# Shaping a nanobody against a tail fiber assembly protein

The target is a tail fiber assembly protein from Escherichia, or possibly one domain of it. The site consists mostly of loops, which offer aromatic and aliphatic side chains along with backbone groups available for hydrogen bonding.

Target sequence: MINIKNFTPYIPENPPVAWASYLISEDGQDWYECQTQFAEDTYKVAYGSDGIVRSISGDVSALFPLNMSVAEVESLPDGADIDGNWVFDGESVVARTLTAEEWQANAESQRSALISD

Starting nanobody (VHH): AVQLQASGGGFVQPGGSLRLSCAASGFSLSNYDVGWFRQAPGKEREFVSAINQVLGTTYYADSVKGRFTISRDNSKNTVYLQMNSLRAEDTATYYCAASRPGSYSDDLDELFDYWGQGTQVTVSS

The predicted pose of the binder on its target:
């Protein structure tokens, strides 16, 4: 499973277009060069440092992960979207942990009953 | 509607100054790399200057370095080209263009998503 972390701006030594914008991952991979690692029939998920999913595409070239990470997943949960309610937990896209108030209500529900959603 | 609009051209004496504007409507120009190009009659379009979206780095053709300054004002959704010490050889139609950050190609028509209408700069000797 592909999970390339923390793309930030940089200037390559020999850029194909001198003035264009380029990104490098924290482990030193150029965004355009690393795109060949992703499979065609998967979902590519761009997520922030807070884990929140900000972009999803089946076409990795449609992403520009400025200050984000990109992971590859084979499937998405029903209703997954880029509305701030979904996070990448290191393996999959899952529903986001809610506000402190919402978190407390959810935790109480999980303790006392099965949640049917 | 999505548009780029280049403006600010005119007639000027050698040594004079002009400021060109490239204003976007329908999209945020701050999310794009922006380039200025020029074309004199009978010549091919040539690169003048660019400003990079993610780093704000500026680039200039050798023929304009030290005389032209590109800048971006995100509050006005506009990129400027300040042209000082103008010369007869600067006479051309000037175009601005916007490219998605990280786009690159050897073909200018493929590299840029939007091109503005040209604005004429004439430096009379």
């Amino acid at each position: 499973m592909i999970n390339i972390k923390n793309f930030t701006p940089y200037i390559p030594e020999n850029p194909p277009v001198a003035w264009a914008s380029y990104l490098i991952s924290e482990d030193g991979q150029d965004w355009y060069e690393c795109q060949t690692q992703f499979a065609e029939d998967t979902y590519k998920v761009a997520y922030g440092s807070d884990g929140i999913v900000r972009s999803i595409s089946g076409d990795v070239s449609a992403l520009f992960p400025l200050n984000m990470s990109v992971a590859e997943v084979e499937s998405l949960p029903d209703g997954a979207d880029i509305d701030g309610n979904w996070v990448f937990d290191g393996e999959s896209v899952v529903a986001r942990t809610l506000t402190a108030e919402e978190w407390q209500a959810n935790a109480e529900s999980q303790r006392s009953a099965l949640i049917s959603d | 509607a999505v548009q780029l609009q280049a403006s600010g051209g005119g007639f000027v004496q050698p040594g004079g100054s002009l400021r060109l504007s490239c204003a976007a409507s329908g999209f945020s120009l701050s999310n794009y790399d922006v380039g200025w190009f020029r074309q004199a009659p009978g010549k091919e379009r040539e690169f003048v200057s660019a400003i990079n979206q993610v780093l704000g780095t500026t680039y200039y053709a050798d023929s304009v370095k030290g005389r032209f300054t590109i800048s971006r004002d995100n509050s006005k959704n506009t990129v400027y080209l300040q042209m000082n010490s103008l010369r007869a050889e600067d006479t051309a139609t000037y175009y601005c263009a916007a490219s998605r950050p990280g786009s690159y190609s050897d073909d200018l028509d493929e590299l840029f998503d939007y091109w503005g209408q040209g604005t004429q700069v004439t430096v009379s000797s």

All structures and outcomes here are computed predictions, and none has been measured in a laboratory. Residues are numbered sequentially along each chain, not by an antibody scheme. Each mutant is compared with the baseline, the best design up to that point.

## 1. Mutant D33N

Asp33, in the binder's CDR1, rests against target Trp19 and hydrogen-bonds to the backbone and side chain of target Ser21. Substituting asparagine gives a predicted gain, and the mutant becomes the baseline.

Asn33 keeps a hydrogen bond to Ser21. Binder Gly102 loses its backbone bond to that serine, while the backbone of binder Pro101 gains one to target Tyr32. A neutral amide may be easier to bury here than a carboxylate.

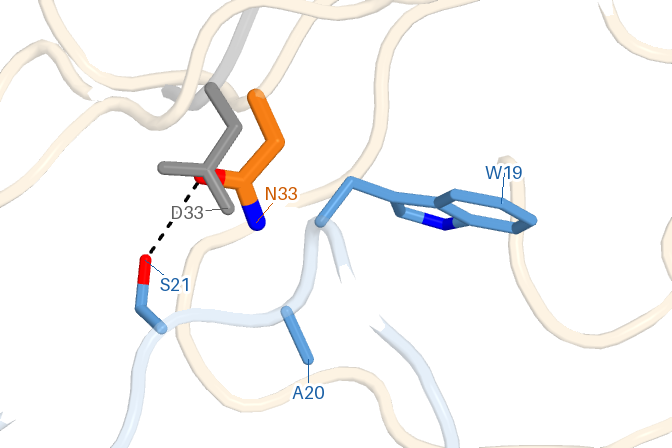
D33N beside target Trp19, Ala20 and Ser21, with the old side chain gray, the new one orange and target residues blue. Only one of the repeated predictions is pictured each time, with dashes for its possible hydrogen bonds; some don't hold up in repeat predictions, and the text doesn't count them.

## 2. Mutant A50Y + D106T

Ala50 in CDR2 contacts target Trp19, whereas Asp106 in CDR3 has no consistent partner. The pair brings a predicted gain, and both substitutions are carried forward.

Tyr50 lies against Trp19 and hydrogen-bonds to its backbone, although binder Asn52 and Tyr59 lose bonds to the target backbone nearby. Thr106 only brushes target Pro16 and Val17. Tyrosine's ring and hydroxyl plausibly suit this loop, but the contributions of the two substitutions cannot be separated.

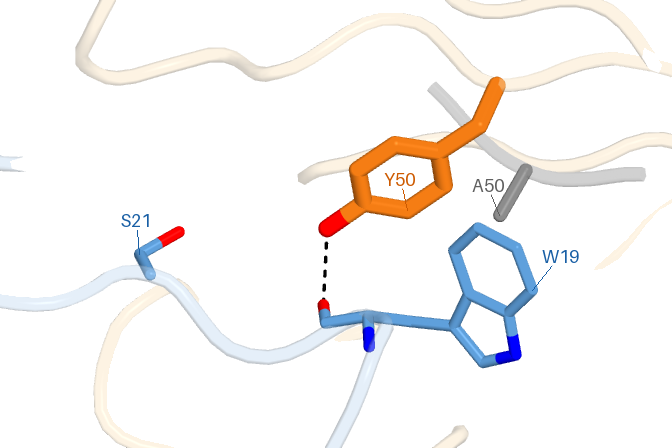
A50Y with target Trp19 and Ser21.

## 3. Mutant Y50A + L111P

Binder Tyr50 engages target Trp19, and Leu111 in CDR3 contacts both that residue and target Val17. A large predicted loss follows, so the baseline stands.

The mutant cannot be placed reliably on the target. Alanine removes the ring and hydroxyl, and proline restricts the CDR3 backbone, so together they probably dismantle the packing around Trp19.

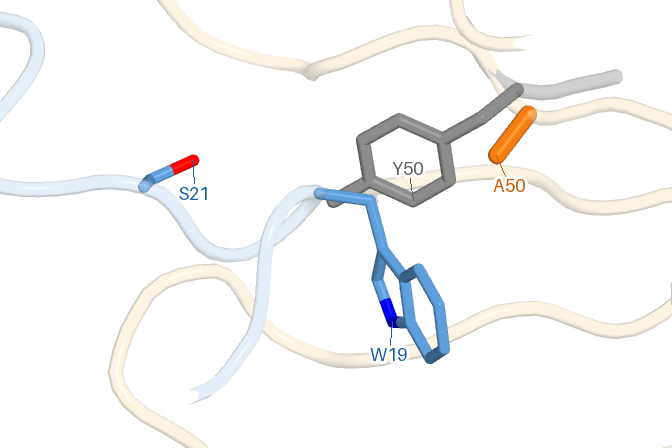
Y50A with target Trp19 and Ser21.

## 4. Mutant L111V

Here binder Leu111, which lies against target Val17 and Trp19, changes alone. The result is a predicted loss.

Val111 only grazes Trp19, and the binder's framework residue Phe47 loses its contact with that tryptophan too. Valine is hydrophobic but shorter than leucine, which suggests that this position needs reach.

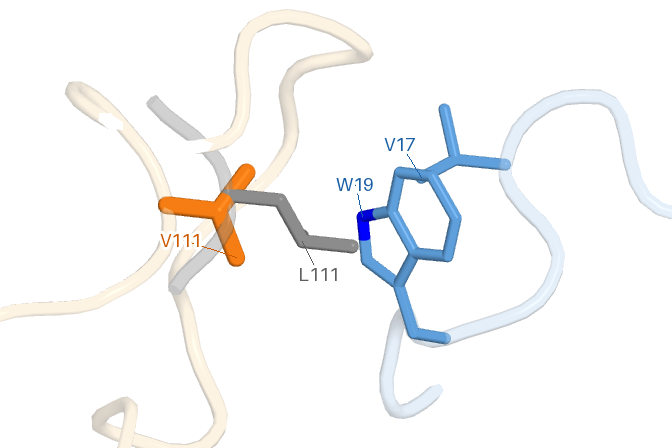
L111V with target Val17 and Trp19.

## 5. Mutant N33Y + L55F + S105T

Binder Asn33 bonds to target Ser21, Leu55 in CDR2 covers target Pro9 and Ile11, and Ser105 in CDR3 skims target Val17. This combination produces a large predicted loss.

No dependable arrangement of the complex emerges. Two added aromatic rings may crowd the interface, although no single substitution can be blamed from this mutant.

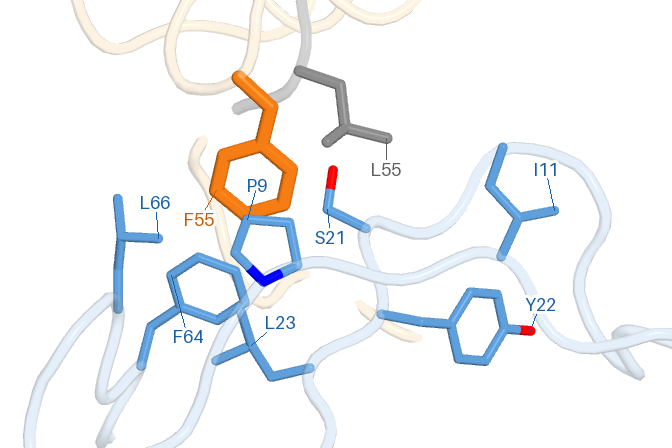
L55F among target residues including Pro9, Ile11, Phe64 and Leu66.

## 6. Mutant N33D + L108E + E110D

Binder Asn33, the partner of target Ser21, reverts to aspartate. In CDR3, Leu108 lightly contacts target Trp19, and Glu110 makes no lasting contact. The predicted loss is large.

The binder's placement becomes uncertain. Aspartate at position 33 is compatible with the starting interface, so it is unlikely to be the whole cause. Adding another negative charge beside the largely nonpolar Trp19 may compound its cost.

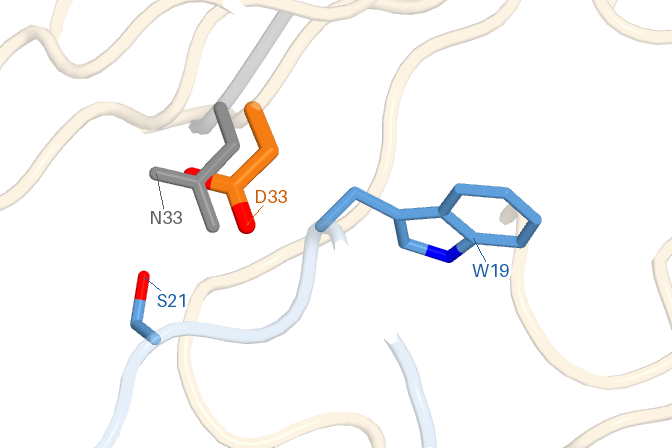
N33D with target Trp19 and Ser21.

## 7. Mutant N33L + G102V + Y104W

Binder Asn33 bonds to target Ser21. In CDR3, Gly102 sits at the edge of target Tyr32 and Phe64, while Tyr104 nestles among target Val17, Ala20, Tyr22 and Tyr32. Changing all three leads to a large predicted loss.

The modelled complex is too uncertain to show new contacts. Leucine cannot make a side-chain hydrogen bond, and valine and tryptophan both add bulk that CDR3 may be unable to accommodate.

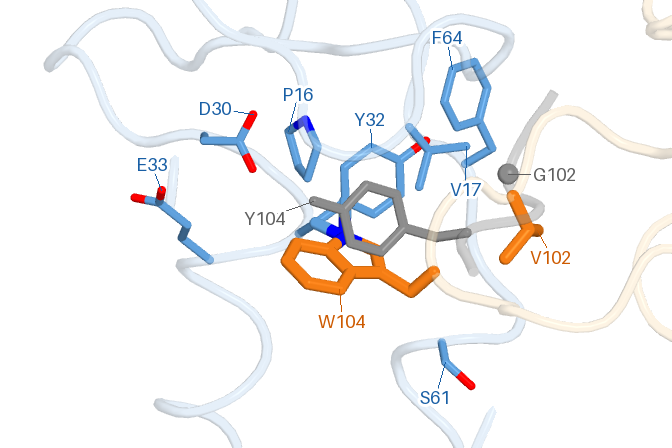
Y104W and G102V with target residues including Val17, Tyr32 and Phe64.

## 8. Mutant N33Y

Tyrosine now replaces binder Asn33, the hydrogen-bond partner of target Ser21, with no accompanying change. It registers a predicted loss.

Tyr33 still bonds to Ser21 and also presses against it, but the backbone bond from binder Pro101 to target Tyr32 disappears. The ring may displace CDR3, so that a contact added locally costs one elsewhere.

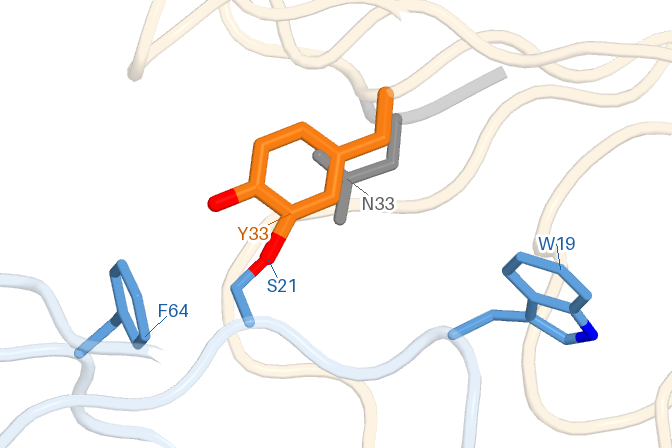
N33Y with target Trp19, Ser21 and Phe64.

## 9. Mutant P101Q + L108V

Pro101 in CDR3 contacts target Phe64 and bonds through its backbone to target Tyr32, while binder Leu108 just reaches target Trp19. Together the substitutions yield a predicted loss.

Gln101 retains the Phe64 contact and bonds to target Ser21 instead of Tyr32, and Val108 settles against Trp19. These contacts do not clearly explain the loss, though giving up proline's rigidity may contribute.

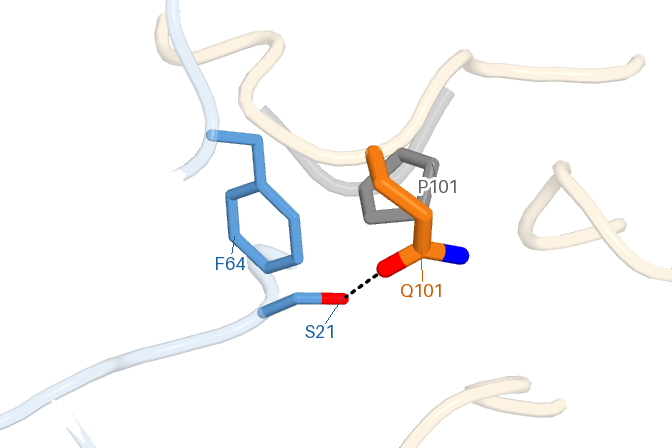
P101Q with target Ser21 and Phe64.

## 10. Mutant N52T

In the baseline, Asn52 of CDR2 makes only marginal contact with target Ala20 and Ser21. Threonine here causes a predicted loss.

Thr52 has no persistent contact with the target. Its shorter, β-branched side chain may hold its polar group too far from the loop, suggesting that even a light contact can matter.

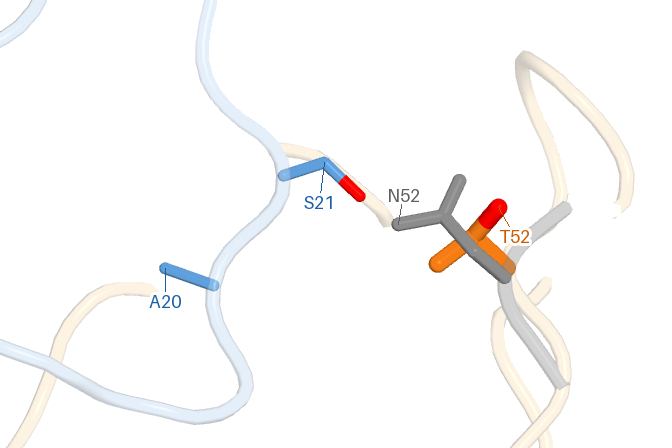
N52T with target Ala20 and Ser21.

## 11. Mutant S103I + Y104D + T106L

All three positions lie in CDR3. Tyr104 fits against target Val17, Ala20, Tyr22 and Tyr32, while binder Ser103 and Thr106 touch the fringes of that patch. The outcome is a large predicted loss.

No convincing docked structure results. Exchanging an aromatic ring for a small charged group on a mostly nonpolar patch is a likely cause, but the other substitutions may share the responsibility.

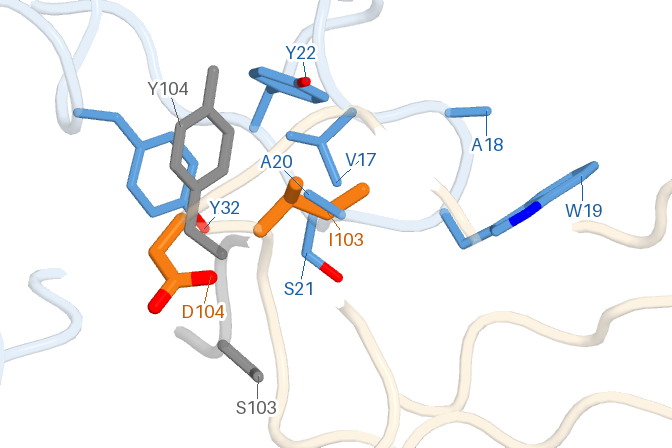
Y104D and S103I, laid onto the earlier design's pose, with target residues including Val17, Ala20, Tyr22 and Tyr32.

## 12. Mutant N33Y + N52T + T106M

Binder Asn33 bonds to target Ser21, binder Asn52 brushes target Ala20 and Ser21, and binder Thr106 grazes target Pro16 and Val17. The mutant suffers a large predicted loss.

Its position on the target is unresolved. N33Y and N52T are each unfavorable alone, so their costs probably accumulate. The effect of methionine remains unknown.

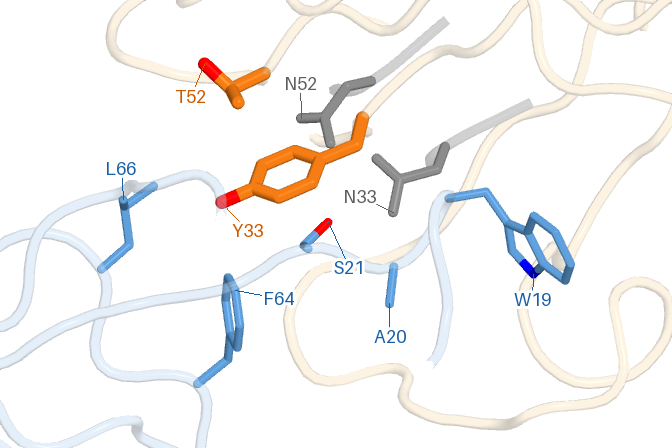
N33Y and N52T with target residues including Trp19, Ala20 and Ser21.

## 13. Mutant P101Y + Y104G + L111I

Within CDR3, Pro101 meets target Tyr32 and Phe64, Tyr104 occupies the patch around target Tyr22, and Leu111 spans target Val17 and Trp19. These substitutions bring a large predicted loss.

New contacts cannot be assigned with confidence. Glycine removes a well-packed ring and loosens the loop, and β-branched isoleucine may fit poorly where valine also falls short. Little can be inferred about tyrosine at position 101.

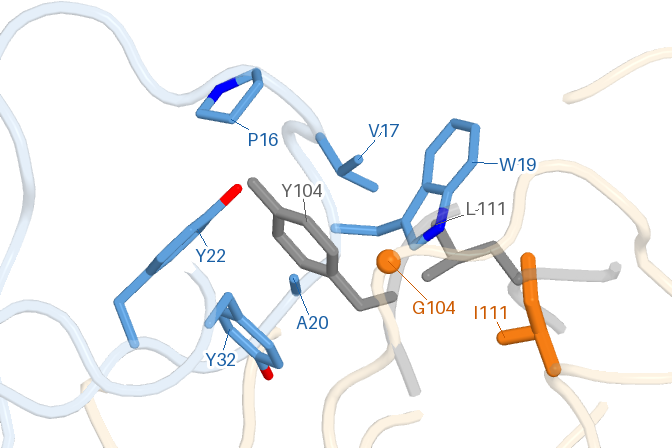
Y104G and L111I with target residues including Val17, Trp19, Tyr22 and Tyr32.

## 14. Mutant L55V + Y104G + L108P

Binder Leu55 lies on target Pro9 and Ile11, binder Tyr104 on the patch around target Tyr22, and binder Leu108 at the margin of target Trp19. A large predicted loss leaves the baseline unchanged.

The binder finds no well-defined orientation. Every mutant that replaces Tyr104 fares badly, which points to a need for that residue, although each carries other substitutions as well.

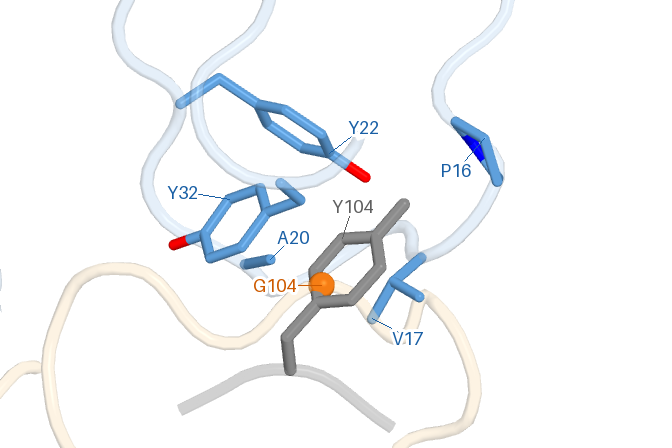
Y104G, laid onto the earlier design's pose, with target Pro16, Val17, Ala20, Tyr22 and Tyr32.

## 15. Mutant N52Y + S103I + F112M

Binder Asn52 lightly touches target Ala20 and Ser21, binder Ser103 skims target Ala20 and Tyr32, and Phe112 in CDR3 leans on target Trp19. The net effect is a predicted loss.

Tyr52 contacts target Ile11 and Trp19 and bonds to the Ala20 backbone, and its CDR2 neighbors gain contacts too. However, Ile103 stays peripheral, Met112 loses hold of Trp19, and binder Val54, Pro101 and Leu111 give up interactions with target Phe64, Tyr32 and Val17, respectively. Closer packing by CDR2 seems to come largely at the expense of CDR3.

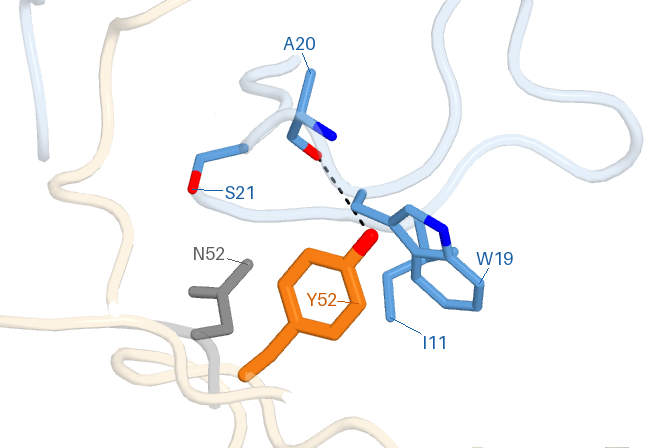
N52Y with target Ile11, Trp19, Ala20 and Ser21.

## 16. Mutant Y59M + P101W + L111M

Tyr59 in CDR2 grazes target Ile11, binder Pro101 engages target Tyr32 and Phe64, and binder Leu111 contacts target Val17 and Trp19. The three substitutions deliver a predicted gain and enter the baseline.

Trp101 lacks the bond to Tyr32 but covers target Phe64 and Leu66. Met111 keeps leucine's partners and adds target Ala20, while Met59 only brushes target Ala18. Broader nonpolar packing probably explains the gain, though none of these substitutions is tested alone.

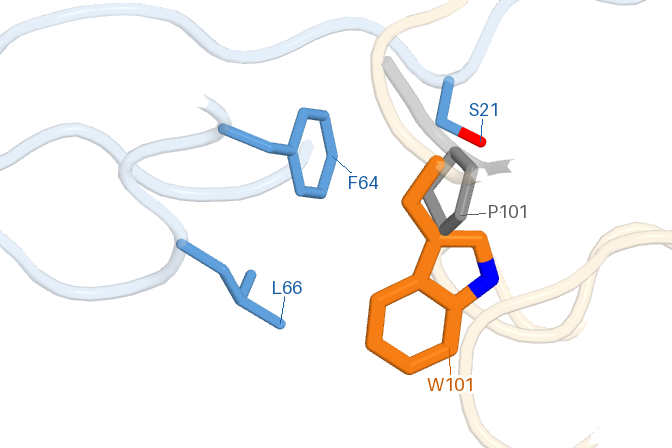
P101W with target Ser21, Phe64 and Leu66.

## The resulting design

Mutant 16 is the best design overall. It carries D33N + A50Y + Y59M + P101W + D106T + L111M and shows a large predicted gain over the starting nanobody, with a confidently modelled interface.

Final sequence: AVQLQASGGGFVQPGGSLRLSCAASGFSLSNYNVGWFRQAPGKEREFVSYINQVLGTTMYADSVKGRFTISRDNSKNTVYLQMNSLRAEDTATYYCAASRWGSYSTDLDEMFDYWGQGTQVTVSS

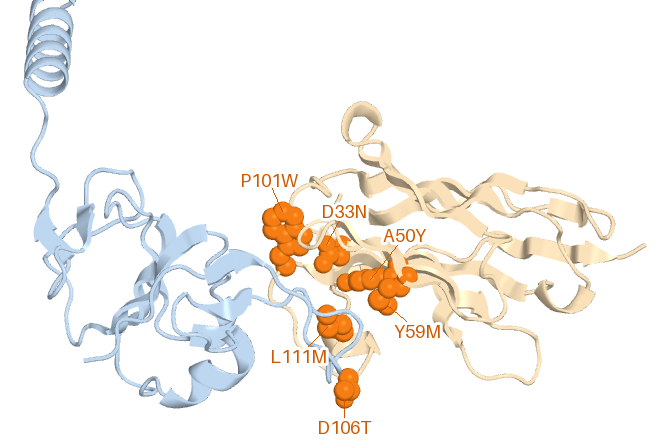
The whole final complex, with the target pale blue, the binder pale orange and side chains that differ from the start as orange spheres.

## What this target wants from a binder

The predictions favor a hydrophobic enclosure for target Trp19, built from binder Tyr50, Leu108, Met111 and Phe112 together with framework Phe37 and Phe47. Tyrosine at position 50 also bonds to the target backbone, and position 111 appears to need the reach of leucine or methionine.

They also favor covering the neighboring nonpolar patches. Binder Tyr104 lies against target Val17, Ala20, Tyr22 and Tyr32, and binder Trp101 against target Phe64 and Leu66. In CDR2, the aliphatic Val54 and Leu55 together cover target Pro9, Tyr10, Ile11 and Phe64. Near target Ala20 and Ser21, the preference is for compact, neutral hydrogen-bonding groups, supplied by binder Asn33 and Asn52.

The predictions disfavor aspartate or tyrosine at binder position 33, threonine at 52 and valine at 111. With less certainty, because the evidence comes from combined substitutions, they also argue against replacing Tyr104 or Phe112, placing a charge at 108, or introducing proline at 108 or 111.